Interviewer: The target is a bacterial cupin domain-containing protein: MSERDVFPDFIRALPMVDSPLASLRGWMLQTGQALAMFYEIPDGVDVPEHAHGAQWGVVLEGSIDFTIGGETRTYGRGDAYFVPDDVAHSAVIHPGYVGIDVFADADRYRPREED

The starting nanobody is: QVQLVESGGGLVQAGGSLRLSCAVSGRTSIIRAYGWFRQAPGKEREFVAGIDWNGGSTYVADSAKGRFTISRDNAKNSVYLQMDSLKPEDTALYYCAASKYTISFFVSVESAYNYWGQGTQVTVSS

This is the structural model for those sequences.
């Protein structure tokens, strides 16, 4: 497990989000109902406070400090987090984070377009 | 090509309000986020507020929280920054920016923005 990628090849074959950070990888499974993102964020990132439709996620490696509705918690491997619809939240995503986020807004992200 | 033209800057007294506008033209279908940045003399350019394209999420820097509001009007291809309770330290050149990247994580990251306007000056007198 520790010597192999967390995500198997069929996940890594999904469409990728276009990212300004070369090290950030996000694979996208979009349906008409929801969007699942499979993230590798080896350098971490700070996410400013914002709100959107509900979001659920789980940390697979590393950790994230998530502030949800003004309350901050640290989530590590195996922990799940839930951001209710329209609740303000921010995050400190620490280096080495691998995780899955599911968004109720099915078109929250879009893959790179070549137009 | 995407072009951004800011307007609405000017001189205002402390405690006053201004509304900045950003007219967006060209191949706007590739844009996934908009942001406002500002640069005061002798300082680095800093994030002020941002809005992602889908879902309507908005982001505001701590220094502007509760005072500034970003919004968009897709029918007019325009982005706005409403600035209330202005302070002398808000004096800066304000830039509209647009990003083709769909990751809202990076709405505050200057290097994530591919297209920039020329800026509009806001001066707040005490």
């Amino acid at each position: 497990m520790s010597e192999r990628d967390v995500f198997p090849d069929f996940i890594r074959a999904l469409p990728m989000v276009d990212s300004p950070l070369a090290s950030l990888r996000g694979w996208m499974l979009q349906t008409g109902q929801a969007l699942a993102m499979f993230y590798e964020i080896p350098d971490g990132v700070d996410v400013p406070e914002h709100a959107h439709g509900a979001q659920w996620g789980v940390v697979l490696e590393g950790s994230i400090d998530f502030t949800i509705g003004g309350e901050t918690r640290t989530y590590g491997r195996g922990d799940a987090y839930f951001v209710p619809d329209d609740v303000a939240h921010s995050a400190v995503i620490h280096p080495g984070y691998v995780g899955i986020d599911v968004f109720a807004d099915a078109d929250r992200y879009r893959p790179r377009e070549e137009d | 090509q995407v072009q951004l033209v800011e307007s609405g800057g000017g001189l205002v007294q402390a405690g006053g309000s201004l509304r900045l506008s950003c007219a967006v033209s060209g191949r706007t279908s590739i844009i996934r986020a908009y942001g406002w940045f500002r640069q005061a003399p002798g300082k680095e350019r800093e994030f002020v507020a941002g809005i992602d394209w889908n879902g309507g999420s908005t982001y505001v820097a701590d220094s502007a929280k509760g005072r500034f509001t970003i919004s968009r009007d897709n029918a007019k291809n325009s982005v706005y920054l409403q600035m209330d309770s202005l302070k002398p330290e808000d004096t800066a050149l304000y830039y509209c920016a647009a990003s083709k990247y769909t990751i809202s994580f990076f709405v505050s990251v200057e290097s994530a923005y591919n297209y920039w306007g020329q800026g509009t000056q806001v001066t707040v007198s005490s």

Where do they meet?

Designer: Every structure and outcome here is computed, not measured. The target's site includes a hydrophobic patch (Leu24, Tyr39, Ile41, Val45, Val47, Ile93), the Val17 to Leu21 loop, the Asp46 to Ala51 stretch, and Arg108 to Arg110. The nanobody reaches it mainly through CDR3, helped by CDR2. Numbering is sequential along each chain.

Interviewer: What does Phe105Tyr do in CDR3?

Designer: It scores below the start, which remains the parent sequence, the design we build on. The binder's Phe105 sits against the hydrophobic patch, while the mutant has no reliable pose. A hydroxyl is probably costly to bury there.

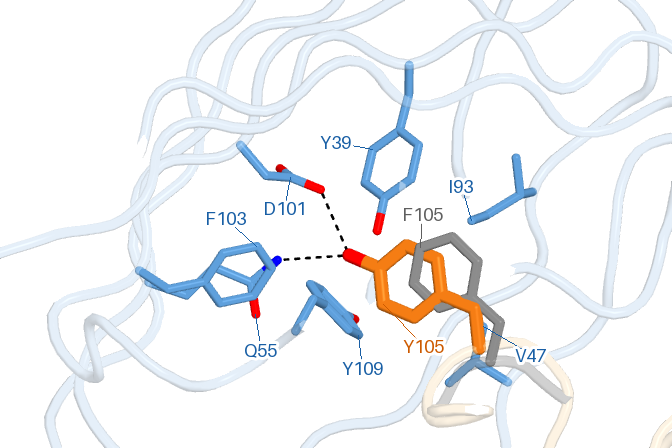
Phe105Tyr, with the old side chain gray, the new one orange, and target residues including Tyr39, Val47 and Ile93 blue. Here and below, any dashes link polar atoms that lie close in one sampled model; the text goes by what most predictions agree on, which may be fewer bonds.

Interviewer: And Arg32Lys + Ile103Leu?

Designer: The pair is predicted to be neutral and is not kept. In CDR1, Arg32 forms a salt bridge with target Glu113 but lies against the like-charged Arg110; lysine holds neither contact. In CDR3, Ile103 grazes target Tyr109, whereas leucine rests on Pro20.

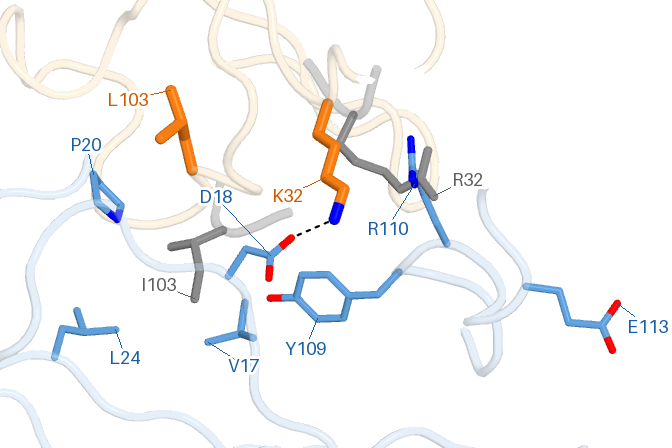
Arg32Lys + Ile103Leu with target Pro20, Tyr109, Arg110 and Glu113.

Interviewer: What about Phe105Ile?

Designer: That scores above the parent sequence and replaces it. Isoleucine covers less of the patch, touching target Tyr39 and Val47, but the framework gains contacts: Phe47 meets target Pro48, Val60 forms a backbone hydrogen bond with Glu49, and Lys65 leans on that glutamate. A compact side chain may let the whole nanobody settle better.

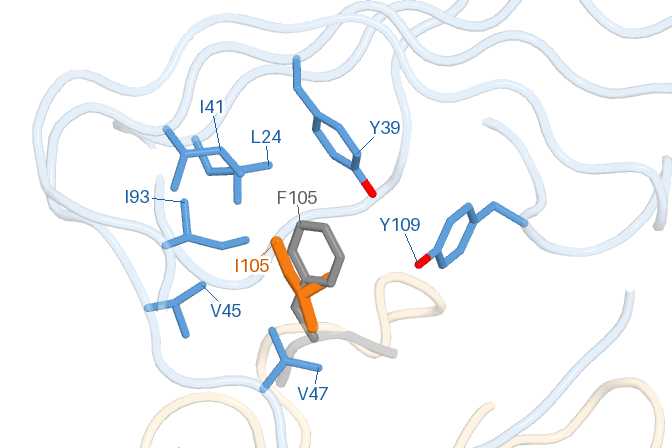
Phe105Ile with target Leu24, Tyr39, Val45 and Val47.

Interviewer: And Ile105Met?

Designer: It is predicted to be deleterious, so isoleucine stays. Methionine keeps target Tyr39 and Val47 and adds Ile41, so the contacts don't explain the drop. Its flexible chain may cost more to hold still.

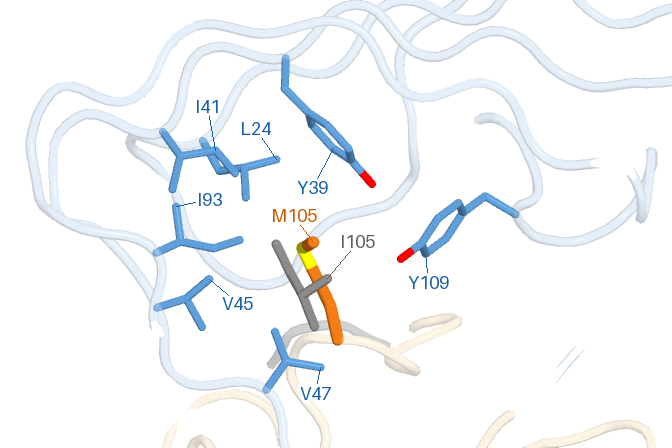
Ile105Met with target Tyr39, Ile41 and Val47.

Interviewer: How does Ser104Glu + Val107Phe fare in CDR3?

Designer: It scores far below the parent sequence, with no dependable pose. Ser104 hydrogen-bonds to target Arg108 and Tyr109, and Val107 lies against Pro48. Both replacements are larger and might crowd the interface, but their effects can't be separated.

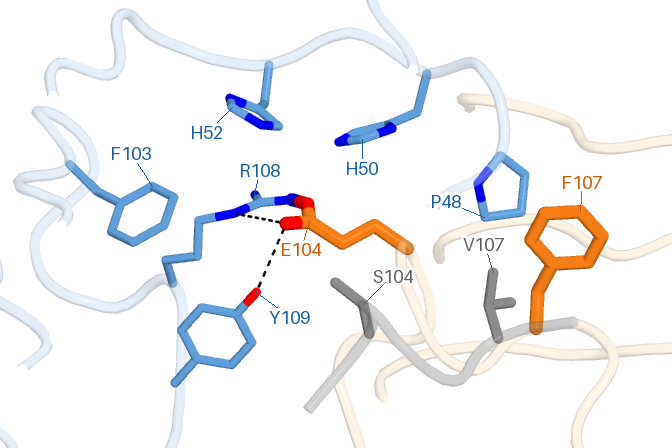
Ser104Glu + Val107Phe with target Pro48, Arg108 and Tyr109.

Interviewer: What about Tyr101Trp, in the same loop?

Designer: This mutant scores below the parent sequence. Tyrosine lies along target Asp18, Ser19 and Pro20. Tryptophan loses Ser19, though the binder's Ser57 gains a hydrogen bond to target Arg108. The larger ring may follow the target's loop less closely.

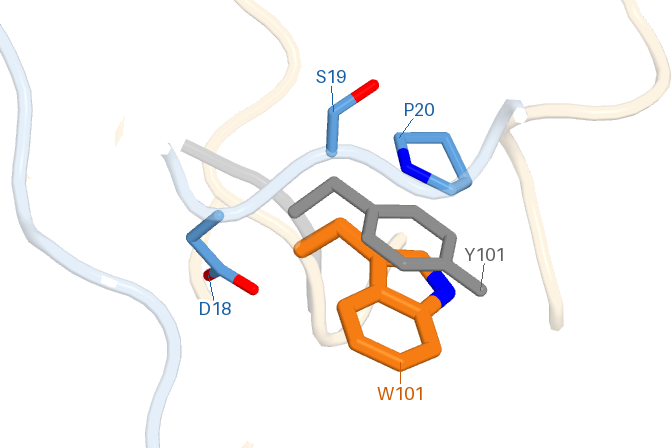
Tyr101Trp with target Asp18, Ser19 and Pro20.

Interviewer: And Arg32Lys alone?

Designer: It scores level with the parent sequence, so arginine stays. The salt bridge to target Glu113 goes, but so does the closeness to Arg110. Lost attraction and relieved repulsion may roughly cancel.

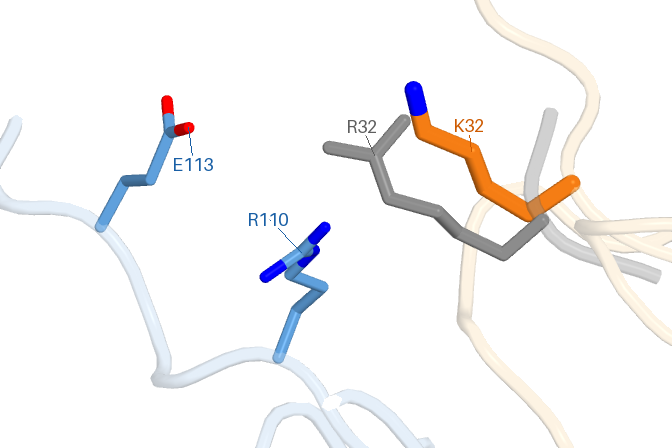
Arg32Lys with target Arg110 and Glu113.

Interviewer: What does Tyr59Gln do in CDR2?

Designer: It is predicted to be strongly deleterious. Tyr59 rests against target Pro48 and His50 and hydrogen-bonds to Arg108, while the mutant can't be placed with confidence. Glutamine can form hydrogen bonds, but presumably can't replace the ring's flat surface.

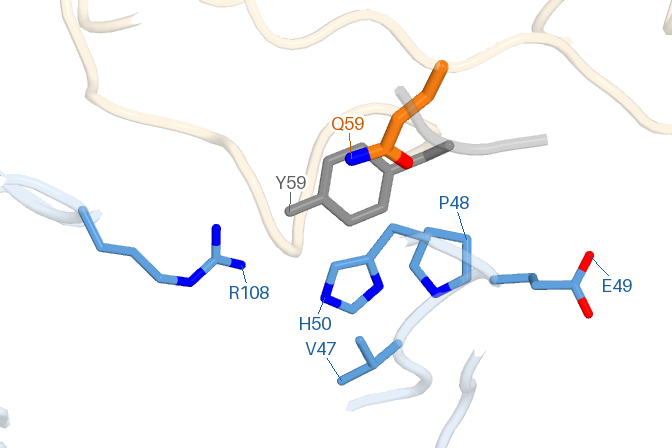
Tyr59Gln with target Pro48, His50 and Arg108.

Interviewer: And Ser108Asn in CDR3?

Designer: That scores far below the parent sequence, and its pose is uncertain. The binder's serine hydrogen-bonds to the backbone of target Asp46 and tucks against Pro48. So close an approach may leave no room for an amide.

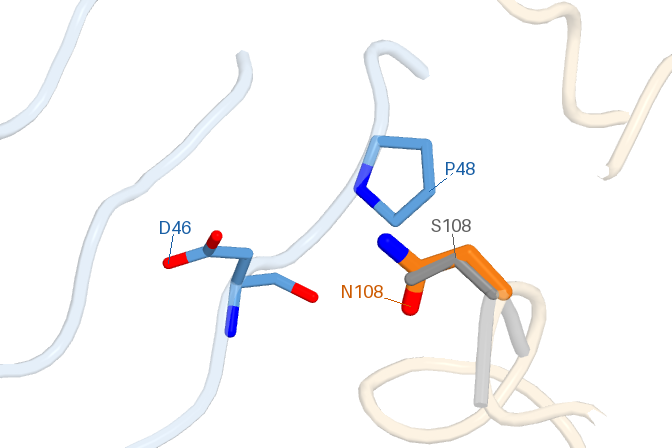
Ser108Asn with target Asp46 and Pro48.

Interviewer: What happens with Ile103Val + Phe106Trp?

Designer: The pair is predicted to be beneficial and becomes the parent sequence. Valine gives up the contacts Ile103 now has with target Val17, Asp18 and Ser19. Tryptophan keeps phenylalanine's Pro20, Leu21 and Leu24, leaves Val45 and reaches Asp18 and Ser19. The binder's Val109 also meets target Leu21, while Ser57 and Ser104 lose hydrogen bonds to target Ala51 and Arg108, respectively. The broad ring may use space that valine frees, but this mutant can't divide the credit.

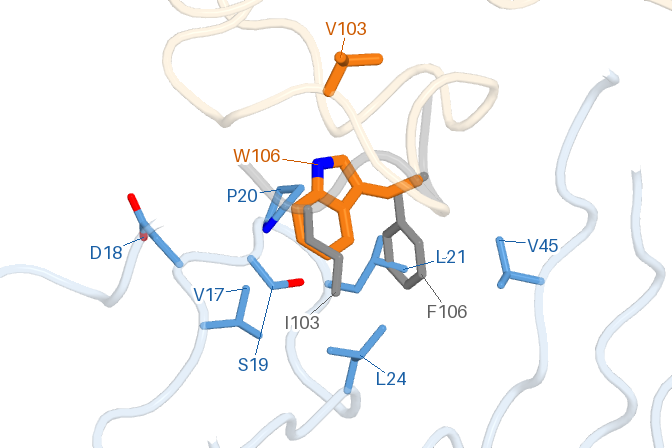
Ile103Val + Phe106Trp with target Asp18, Ser19, Pro20 and Leu21.

Interviewer: And Ser104Gly?

Designer: It scores above the parent sequence and is carried forward. Serine's hydrogen bond and packing with target Tyr109 give way to a glancing touch, but the backbone of binder Ile105 now hydrogen-bonds to that tyrosine. Trp106 lets go of target Asp18 and Leu24. Glycine's small size and flexibility may let the backbone approach, which would also fit the poor result of the glutamate pair.

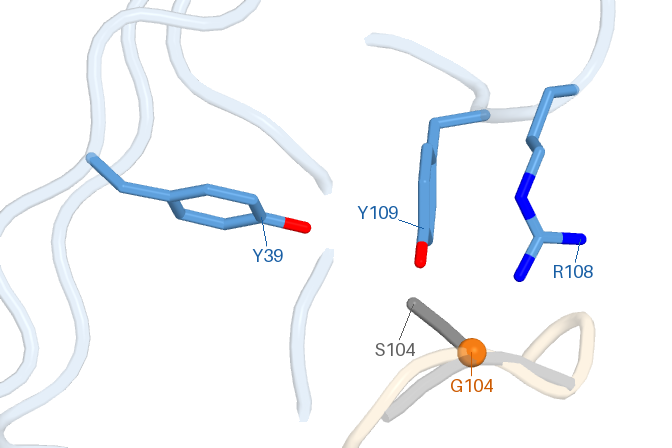
Ser104Gly with target Tyr39, Arg108 and Tyr109.

Interviewer: How about Tyr59Arg?

Designer: The prediction is strongly deleterious, with no trustworthy pose. Tyrosine still holds target Pro48, His50 and Arg108 in the parent sequence. Arginine removes the ring and may also repel Arg108.

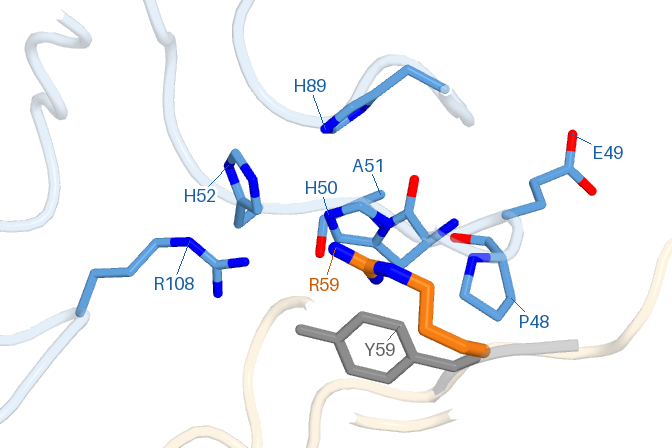
Tyr59Arg overlaid on the parent's pose, with target Pro48, His50 and Arg108.

Interviewer: And Tyr59Asn?

Designer: It too scores far below the parent sequence and has no settled placement. Asparagine is uncharged, but probably too short to span tyrosine's contacts. The missing ring looks like the common problem.

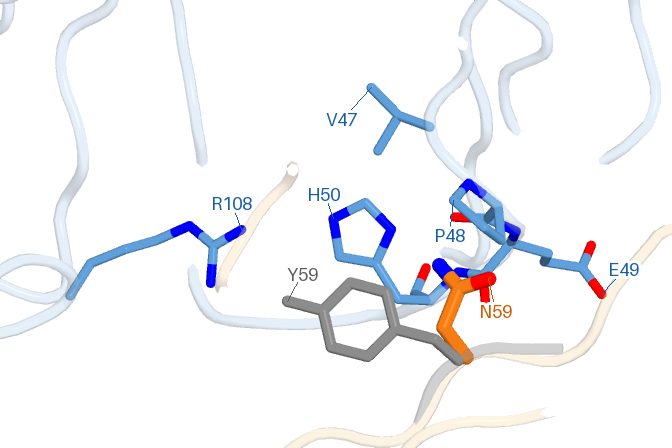
Tyr59Asn overlaid on the parent's pose, with target Pro48, His50 and Arg108.

Interviewer: What does Tyr101Phe + Trp106Phe do?

Designer: Together they are predicted to be strongly deleterious. Phe101 keeps target Asp18, Ser19 and Pro20. Phe106 keeps Ser19, Pro20 and Leu21 but trades Tyr109 for Leu24. The binder's Ile105 loses its own contact with Leu24, and Thr102 picks up Tyr109. These shifts don't readily explain so large a drop.

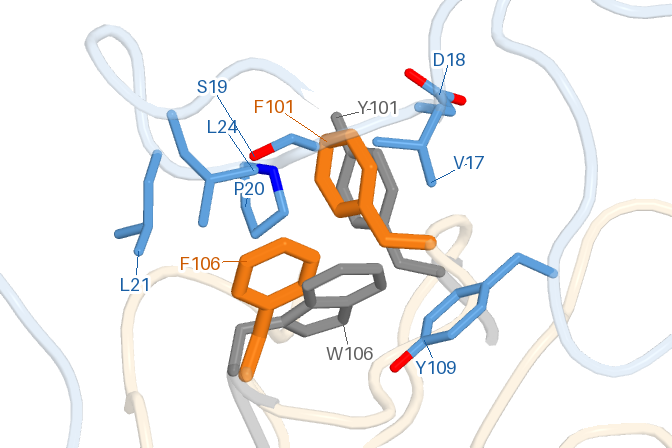
Tyr101Phe + Trp106Phe with target Asp18, Pro20, Leu24 and Tyr109.

Interviewer: And Tyr101Phe by itself?

Designer: It is predicted to be neutral, so tyrosine stays. The ring touches the same target residues, suggesting that the hydroxyl is dispensable. That points to Trp106Phe as the damaging mutation in the pair, at least alongside Phe101.

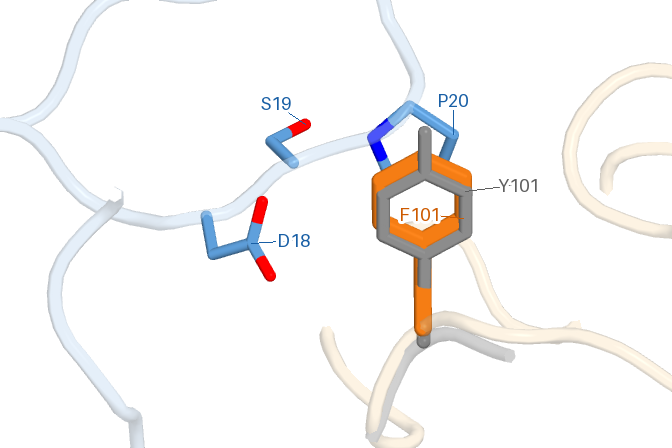
Tyr101Phe with target Asp18, Ser19 and Pro20.

Interviewer: What about Tyr59Lys + Ser111Glu?

Designer: This mutant scores far below the parent sequence and lacks a reliable pose. Lysine removes the tyrosine that engages target Pro48, His50 and Arg108, while Ser111 in CDR3 only brushes Pro20 and Leu21. Losing the ring could be enough, given the other Tyr59 mutants, but the glutamate's effect is unknown.

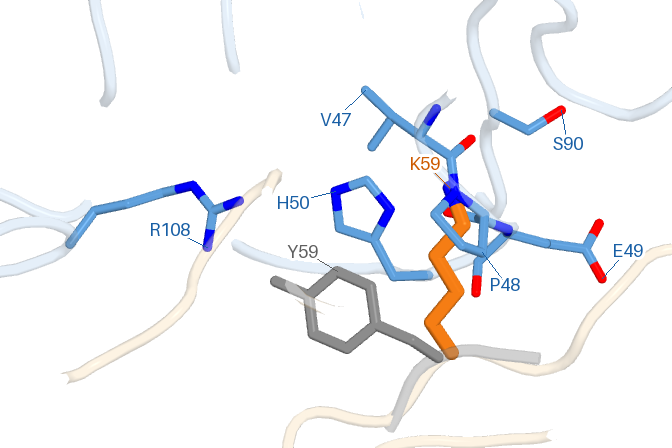
Tyr59Lys overlaid on the parent's pose, with target Pro48, His50 and Arg108.

Interviewer: Which design comes out best?

Designer: The one carrying Ile103Val + Ser104Gly + Phe105Ile + Phe106Trp: QVQLVESGGGLVQAGGSLRLSCAVSGRTSIIRAYGWFRQAPGKEREFVAGIDWNGGSTYVADSAKGRFTISRDNAKNSVYLQMDSLKPEDTALYYCAASKYTVGIWVSVESAYNYWGQGTQVTVSS

It scores far above the start, and its predicted interface is moderately confident.

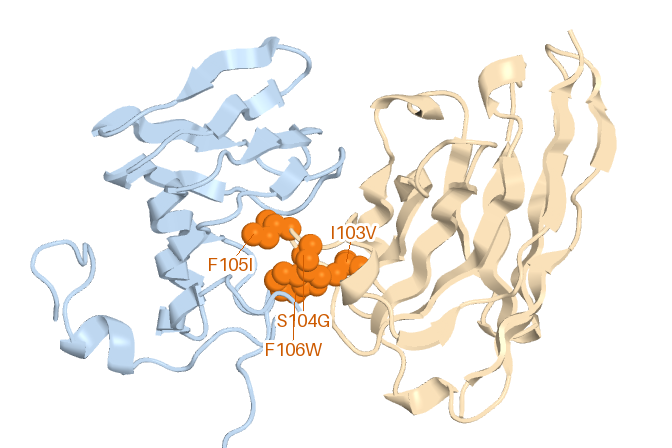
The final complex, with the target pale blue, the binder pale orange and side chains that differ from the start as orange spheres.

Interviewer: So what does this target want from a binder?

Designer: In CDR3, the predictions favor compact, branched Ile105 on the hydrophobic patch, with Gly104 apparently helping the backbone reach target Tyr109. Along the target's Pro20 loop, they favor tryptophan at binder position 106 and tyrosine or phenylalanine at 101. Around target Pro48, they favor aromatic Tyr59 and small Ser108, each making a hydrogen bond, while the framework holds Pro48 and Glu49. Binder position 32 accepts arginine or lysine.

The predictions argue against tyrosine or methionine at 105, tryptophan at 101, asparagine at 108, glutamate at 104 paired with phenylalanine at 107, and trading Tyr59 for an amide or a positive charge.